Shaping a nanobody against a SnoaL-like protein

The target is a SnoaL-like domain-containing protein from Paenisporosarcina, and the sequence here may be just one domain of it. The binding site consists mainly of helices and neighboring loops, mixing charged and hydrophobic side chains.

Target: MKNQLTLIVAAKWQQYWNERNIDGLLKLTDEHVEVVDDKESNFGLQSLVKRIIRTGMTLKTLNSYVKEEKLVLKHRGIWKSDDGLVIKEAMIYSYIIMKNGKVAYLKQFECPEDAEAESGISIPIETKSTLSSYNT

Starting nanobody: QVQLQESGGGLVQSGGSLRLSCAASRNIRSFSLGGWYRQAPGNQRELVASIVSRGFTIYVDSVKGRFTISRDIAENTVYLQMNSLNPEDTAVYYCKGISGGVGTFLNYWGKGTQVTVSS

This is the structural model for those sequences.
């Protein structure tokens, strides 16, 4: 039950992010949210708003991994310039911690091993044996 | 179609004030973000101030305490009051709007208004 609720809130939160629905986003975010940027922690709703305003990023969620109040979202990230031109695409792993049904922590990684190490959540690596790729 | 119209730019002496206005030509149902950006020659366009939802405002550090962003919801207009201007504030100022869609968003930009602060 808690895992389902965590996933539902995270999906709505990500939808509001992608649609730039700031009011919806903030209603699902803890007042003292910690947002980590380049190893620096920034706190509060102002920090989250500042981050979303300065980026043209949207995140298409491919997989979700949950353990209690912690989750890692595997995304394809798409960054657009001010003119709408795609300037970057990358795999992004968002580590999120929930508190009282709201997002209270956000840290993003490009390396799945780092996301696994920080979250304690196992993230399957798809680069499996070459033998299994021979048939598909 | 939606067009953003800036007004209020011009030439002003250092220490002076200007008030910029940005109005949309049509009612924008999903207009979720109002903001001002500026671009000085040789620089990238940078955020100056943004107003998102009631009472939630963002300012770049260099303008805090001098600039005030506000919104008139009834007139669908965003304002930037610029006080204690100095030559470093000289730039083209752009109004930005954002319209949310399913799973994405679109940016709308005004054509810009020149602000020139003389010493």
């Amino acid at each position: 039950m808690k895992n389902q609720l965590t996933l539902i809130v995270a999906a709505k939160w990500q939808q509001y992010w992608n649609e730039r629905n700031i009011d919806g986003l903030l209603k699902l975010t803890d007042e003292h949210v910690e947002v980590v940027d380049d190893k620096e922690s920034n706190f509060g709703l102002q920090s989250l708003v500042k981050r979303i305003i300065r980026t043209g990023m949207t995140l298409k969620t491919l997989n979700s991994y949950v353990k209690e109040e912690k989750l890692v979202l595997k995304h394809r990230g798409i960054w657009k310039s001010d003119d709408g031109l795609v300037i970057k695409e990358a795999m992004i792993y968002s580590y999120i911690i929930m508190k009282n049904g709201k997002v209270a922590y956000l840290k993003q990684f490009e390396c799945p091993e780092d996301a696994e190490a920080e979250s304690g959540i196992s993230i399957p690596i798809e680069t499996k044996s070459t033998l299994s790729s021979y048939n598909t | 179609q939606v067009q953003l119209q800036e007004s209020g730019g011009g030439l002003v002496q250092s220490g002076g004030s200007l008030r910029l206005s940005c109005a949309a030509s049509r009612n924008i149902r999903s207009f979720s973000l109002g903001g001002w950006y500026r671009q000085a020659p040789g620089n990238q366009r940078e955020l100056v101030a943004s107003i998102v939802s009631r009472g939630f405002t963002i300012y770049v550090d260099s303008v805090k305490g001098r600039f005030t962003i506000s919104r008139d919801i009834a007139e669908n207009t965003v304002y930037l009051q610029m006080n204690s201007l100095n030559p470093e504030d000289t730039a083209v100022y752009y109004c930005k709007g954002i319209s949310g869609g399913v799973g994405t968003f679109l940016n709308y930009w005004g054509k810009g208004t020149q602000v020139t602060v003389s010493s």

Numbering is sequential along each chain, with no antibody scheme. All structures and effects on binding are computed, and none has been tested experimentally. Each step mutates the template, the best nanobody so far, and is compared with it. Mutated residues are always the binder's, and the residues they touch are the target's.

Problem: Ser50 grazes the target's Ile53, and Ser53 hydrogen-bonds to Asp23. Do aspartate in place of Ser50 and tyrosine in place of Ser53 improve binding?

Solution: No, predicted binding declines sharply, and no reliable pose emerges. A charge beside a hydrophobic residue or a ring replacing a small hydrogen-bonding group could each be responsible.

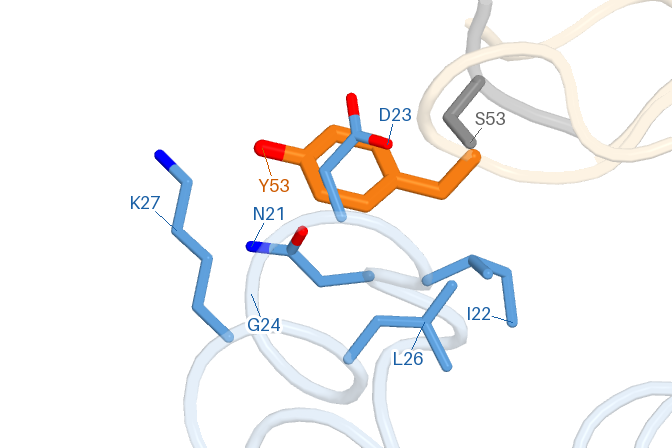
Tyrosine in place of Ser53, overlaid on the template's pose near the target's Asp23, with the old side chain gray, the new one orange and target residues blue. Dashes in these pictures mark polar contacts in a single prediction; only those that persist from model to model count as bonds in the text.

Problem: Ser50 skims the target's Ile53, while Phe105 lies against Arg20, Gly56 and Thr58. Should we worry about leucine in place of Ser50 and threonine in place of Phe105?

Solution: Yes, binding is predicted to worsen. The binder's placement becomes uncertain. Losing the ring's broad surface may matter, though leucine could also be at fault.

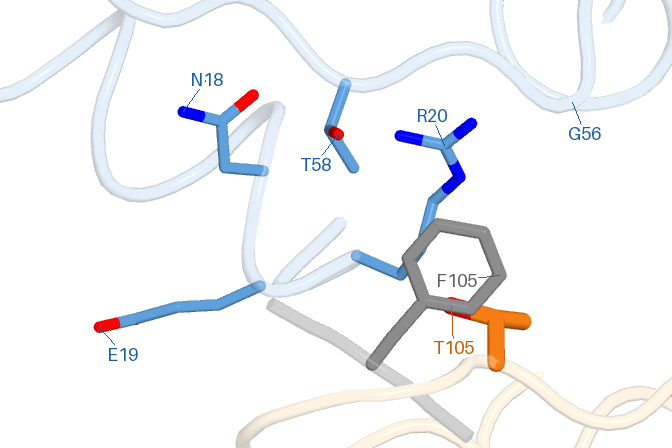
Threonine in place of Phe105, with the target's Arg20, Gly56 and Thr58.

Problem: Ile98 in CDR3 rests on the target's Arg20. Any binding penalty from tyrosine in place of Ile98?

Solution: Yes, a large predicted penalty, with no dependable pose. A long, rigid ring probably cannot fit where the compact isoleucine sits.

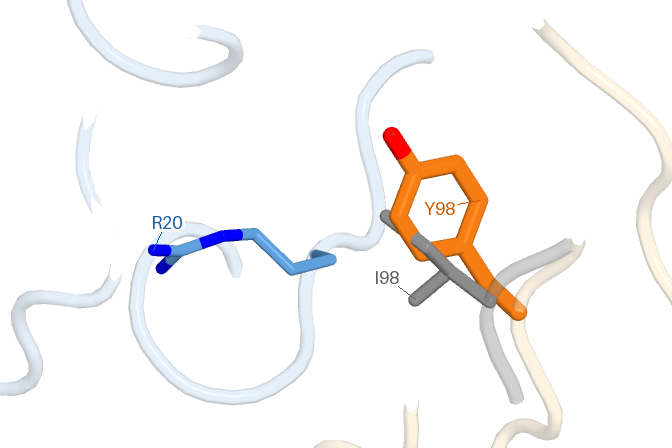
Tyrosine in place of Ile98, overlaid on the template's pose beside the target's Arg20.

Problem: The backbone of Gly103 hydrogen-bonds to the target's Glu19. Should we expect isoleucine in place of Gly103 to leave binding intact, or change it?

Solution: Change it, much for the worse, according to the prediction. No convincing pose remains. The loop may need a shape or a close approach that glycine allows and a branched residue prevents.

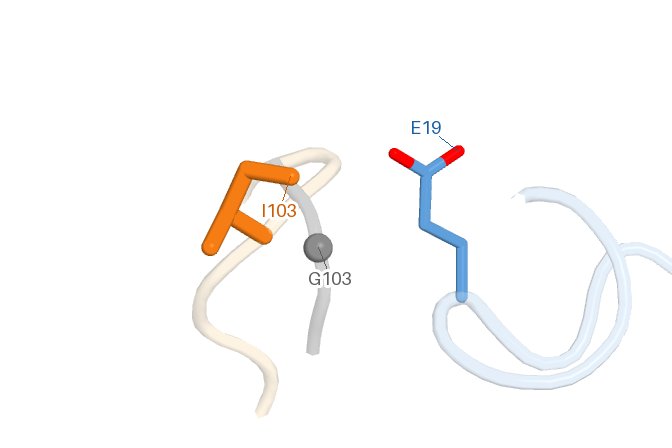
Isoleucine in place of Gly103, overlaid on the template's pose beside the target's Glu19.

Problem: Phe56 in CDR2 contacts the target's Leu26, Leu45, Gln46 and Val49, and Val102 brushes Glu19. Do leucine in place of Phe56 and arginine in place of Val102 weaken the interaction?

Solution: No, the modeled interaction tightens, and both mutations enter the template. Leu56 keeps Gln46 and Val49, and the backbone of Arg102 hydrogen-bonds to Glu19, although the binder's Ser32 loses its bond to the Arg20 backbone. An easier fit for leucine or a positive charge near Glu19 could explain the gain.

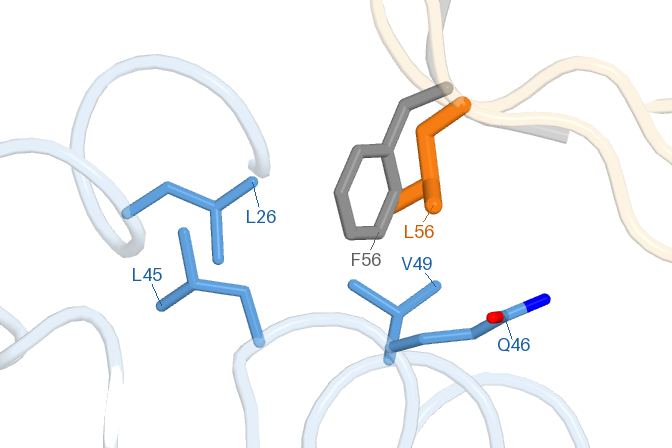
Leucine in place of Phe56, with the target's Leu26, Leu45, Gln46 and Val49.

Problem: Leu33 now has no steady contact, Ile58 meets the target's Gln46, Val49 and Lys50, and Phe105 still covers Arg20, Gly56 and Thr58. Do alanine in place of Leu33, valine in place of Ile58 and tyrosine in place of Phe105 improve binding?

Solution: Yes, predicted binding improves, and all three carry forward. Ala33 grazes Ile22, Val58 keeps the same partners, and Tyr105 both lies against Arg20 and hydrogen-bonds to it. The binder's Arg102 loses its bond, but Ser32 regains its own, framework Tyr37 bonds to the Ile53 backbone, and Leu47 meets the target's Arg54. Smaller side chains may let the binder settle closer, though the credit cannot be divided.

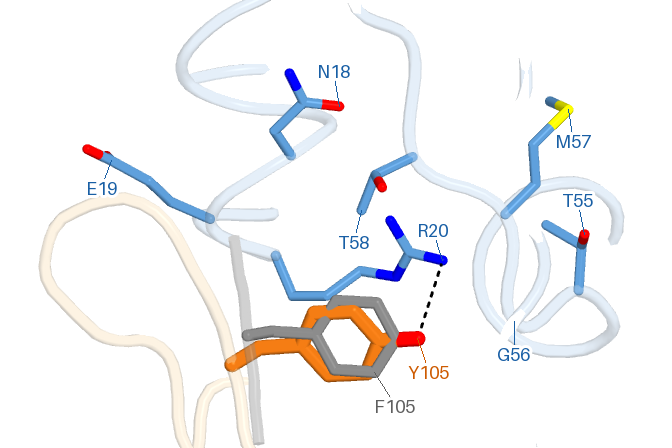
Tyrosine in place of Phe105, with the target's Arg20, Gly56 and Thr58.

Problem: The binder's Arg54 touches the target's Asp23 and bonds to it through its own backbone, while Tyr105 holds Arg20. Should we worry about methionine in place of Arg54 and leucine in place of Tyr105?

Solution: Yes, binding is predicted to worsen. Met54 keeps both Asp23 contacts and adds Leu26, but Leu105 finds no stable partner, and the binder's Gly103 loses its bond to Glu19. The missing ring is the likelier cause.

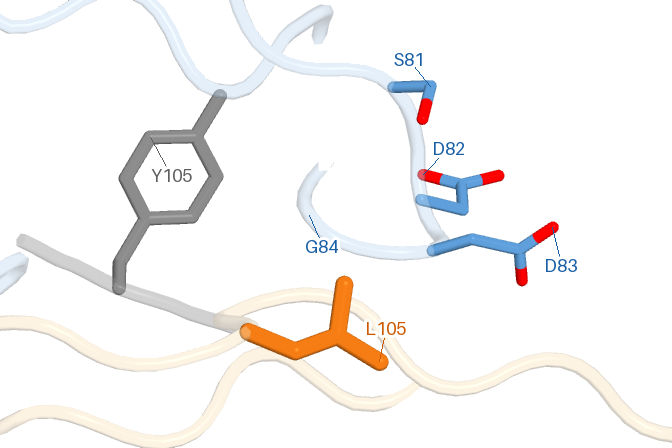
Leucine in place of Tyr105, with the old binder overlaid on the new pose near the target's Ser81 to Gly84.

Problem: The binder's Arg54 sits on Asp23, and Gly101 shares a backbone-to-backbone hydrogen bond with the target's Glu19. Any penalty from valine in place of Arg54 and arginine in place of Gly101?

Solution: None is predicted, and no bonus either, so the template stays. Both backbone bonds disappear, though Val54 still touches Asp23. Contacts gained elsewhere, such as the binder's Ser50 with Ile53, may offset the losses.

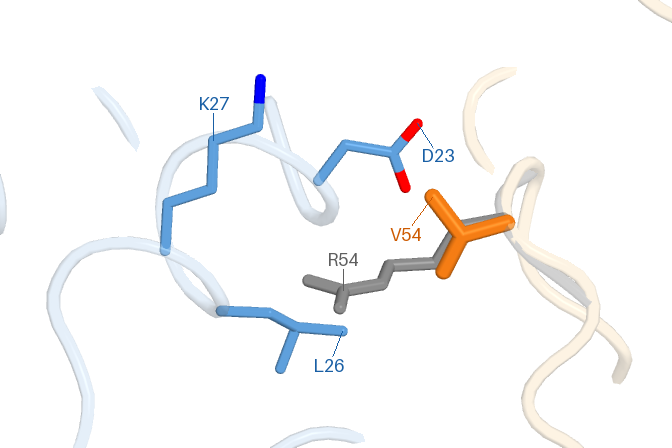
Valine in place of the binder's Arg54, with the target's Asp23, Leu26 and Lys27.

Problem: Asn107 only brushes the target's Asp82. Should we expect threonine in place of Asn107 to leave binding intact, or change it?

Solution: Leave it intact, by the prediction, and the template is unchanged. Threonine makes the same glancing contact, suggesting that either small polar residue serves at this edge.

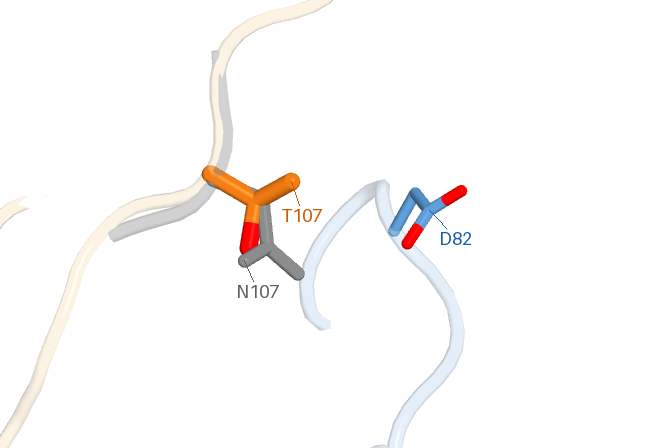
Threonine in place of Asn107, beside the target's Asp82.

Problem: Ser32 in CDR1 hydrogen-bonds to the target's Arg20 backbone, and the binder's Arg54 engages Asp23. Do glutamate in place of Ser32 and leucine in place of Arg54 weaken the interaction?

Solution: Yes, the modeled interaction weakens greatly. Glu32 touches Arg20 and Asn21 and bonds to the Ile22 backbone, while Leu54 touches Asp23 without the backbone bond. Since valine at 54 appears tolerated, suspicion falls on glutamate, whose charge lands near the target's acidic Glu19 and Asp23.

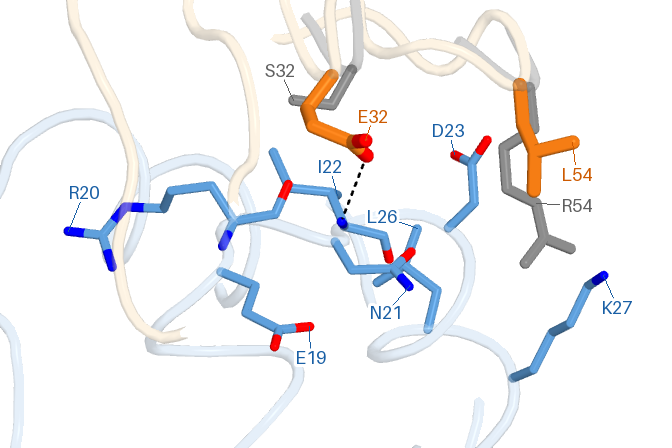
Glutamate in place of Ser32 and leucine in place of Arg54, with the target's Glu19 to Asp23.

Problem: Thr104 skims the target's Asn18 and Glu19, and Asn107 skims Asp82. Do leucine in place of Thr104 and histidine in place of Asn107 improve binding?

Solution: No, predicted binding falls steeply. His107 lies against Asp82, Leu104 has no lasting contact, and the binder's Lys96 loses a bond to the Ile53 backbone. These changes do not clearly explain so large a drop.

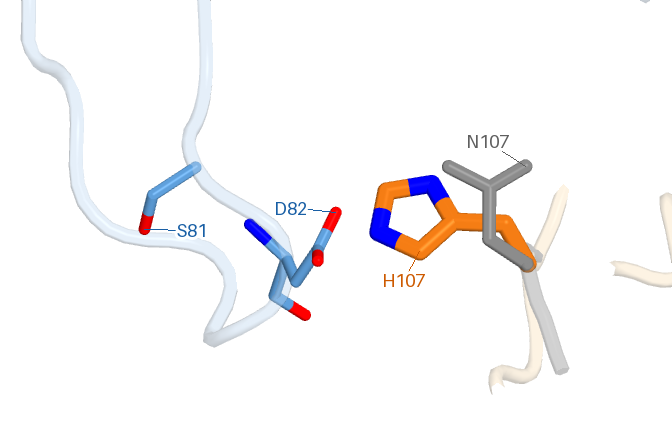
Histidine in place of Asn107, with the target's Ser81 and Asp82.

Problem: Gly100 makes only faint contact with the target's Glu19 and Arg20. Should we worry about serine in place of Gly100?

Solution: No, it is predicted to enhance binding, and it joins the template. Ser100 hydrogen-bonds to the Glu19 backbone and touches Asn21, while the binder's Ser32 adds a bond to the Ile22 backbone. A small hydroxyl seems to suit this exposed backbone, outweighing lost contacts from the binder's Lys96, Ile98 and Gly101.

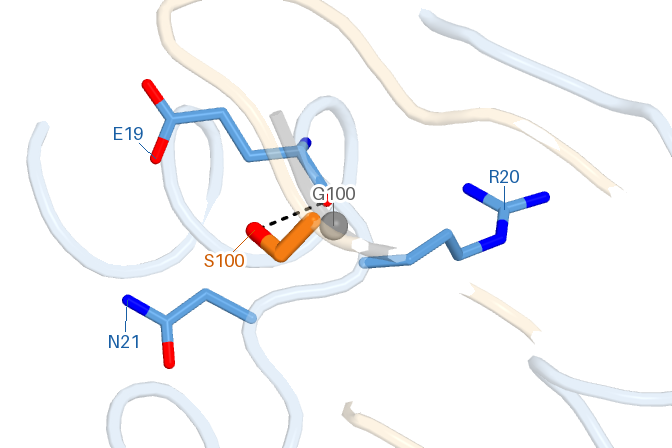
Serine in place of Gly100, with the target's Glu19, Arg20 and Asn21.

Problem: Gly101 now just grazes the target's Glu19. Any penalty from leucine in place of Gly101?

Solution: None is predicted, nor any bonus, so glycine stays. Leucine hardly reaches Glu19 either, and probably points away from the interface.

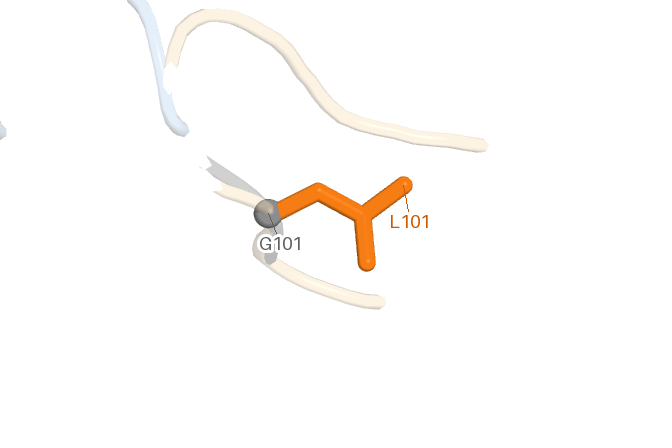
Leucine in place of Gly101, with no target residue close enough to show.

Problem: Arg29 has no steady contact, and Thr104 brushes the target's Asn18 and Glu19. Should we expect leucine in place of Arg29 and glycine in place of Thr104 to change binding?

Solution: The prediction leaves it intact, and neither is kept. Contacts at both positions stay as they were, so these side chains apparently contribute little.

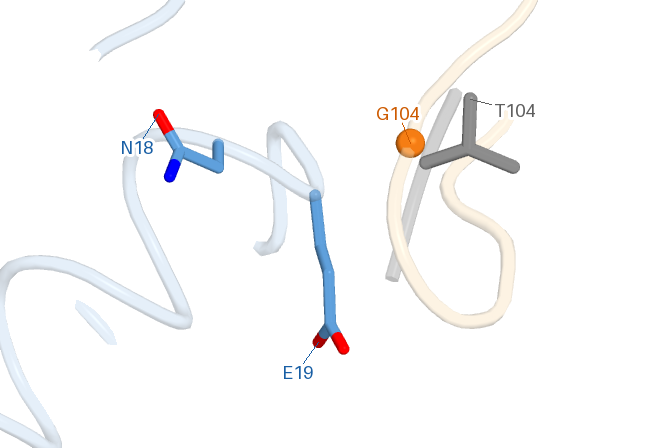
Glycine in place of Thr104, with the target's Asn18 and Glu19.

Problem: Ser100 bonds to the target's Glu19 backbone and touches Asn21, and Tyr105 rests on Arg20. Do threonine in place of Ser100 and arginine in place of Tyr105 weaken the interaction?

Solution: Yes, the predicted weakening is large. Thr100 keeps Asn21 but loses the bond, Arg105 finds no partner, and the binder's Gly103 releases Glu19. Threonine's methyl may misalign its hydroxyl, and arginine both removes the ring and brings a like charge toward Arg20.

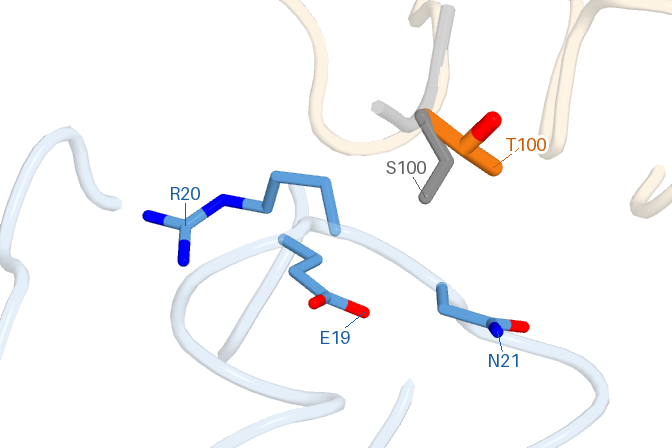
Threonine in place of Ser100, with the target's Glu19, Arg20 and Asn21.

Problem: Gly101 lies at the fringe of the target's Glu19. Does proline in place of Gly101 improve binding?

Solution: No, predicted binding declines. Proline also just grazes Glu19, while the binder's Ser100 gains a bond to the Arg20 backbone and Ser32 loses its bond to Ile22. Because leucine is tolerated here, proline's rigid backbone is a likelier cause than its size.

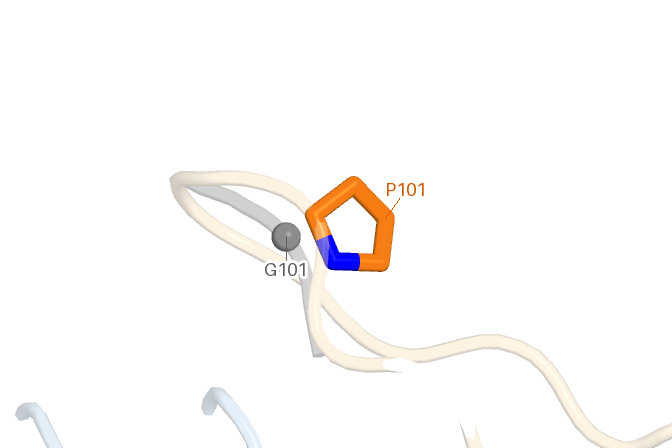
Proline in place of Gly101, with no target residue close enough to show.

Problem: Neither Gly34 nor Leu106 steadily touches the target. Should we worry about isoleucine in place of Gly34 and arginine in place of Leu106?

Solution: No, the pair is predicted to enhance binding, and both are kept. Neither makes steady contact, but the binder's Ile98 returns to Ile53 while Ser53 loses its bond to Asp23. The effect is presumably indirect, perhaps through loop positioning.

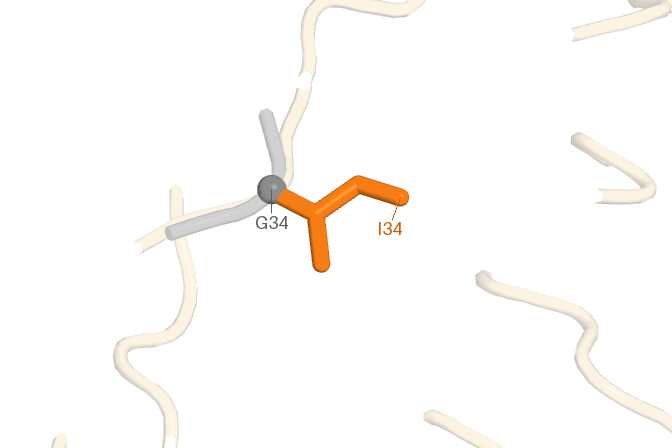
Isoleucine in place of Gly34, with no target residue close enough to show.

This design is the best overall, with a confidently modeled interface and far better predicted binding than the start.

Final nanobody: QVQLQESGGGLVQSGGSLRLSCAASRNIRSFSAIGWYRQAPGNQRELVASIVSRGLTVYVDSVKGRFTISRDIAENTVYLQMNSLNPEDTAVYYCKGISSGRGTYRNYWGKGTQVTVSS

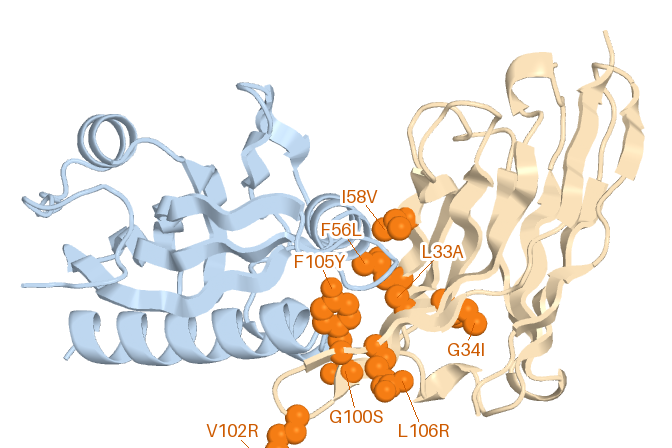
The final complex, with the target pale blue, the binder pale orange and side chains that differ from the start as orange spheres.

What does this target want? Around its Glu19 to Ile22 stretch, the predictions favor small binder residues that hydrogen-bond closely: serines at 32 and 100 and glycine at 103. Against its Arg20, they favor isoleucine at 98 and an aromatic ring at 105, tyrosine in the best design.

The target's Leu45 to Lys50 helix appears to suit modest hydrophobic side chains, supplied by the binder's Val52, Leu56 and Val58. The framework helps too, with Tyr37 and Leu47 at the target's Ile53, and Trp109 and a salt bridge from Arg45 at its Asp82.

The predictions argue against tyrosine at binder position 98, isoleucine at 103 and proline at 101. Less certainly, since those mutations come in pairs, they also argue against a negative charge at 32 and against losing the ring at 105.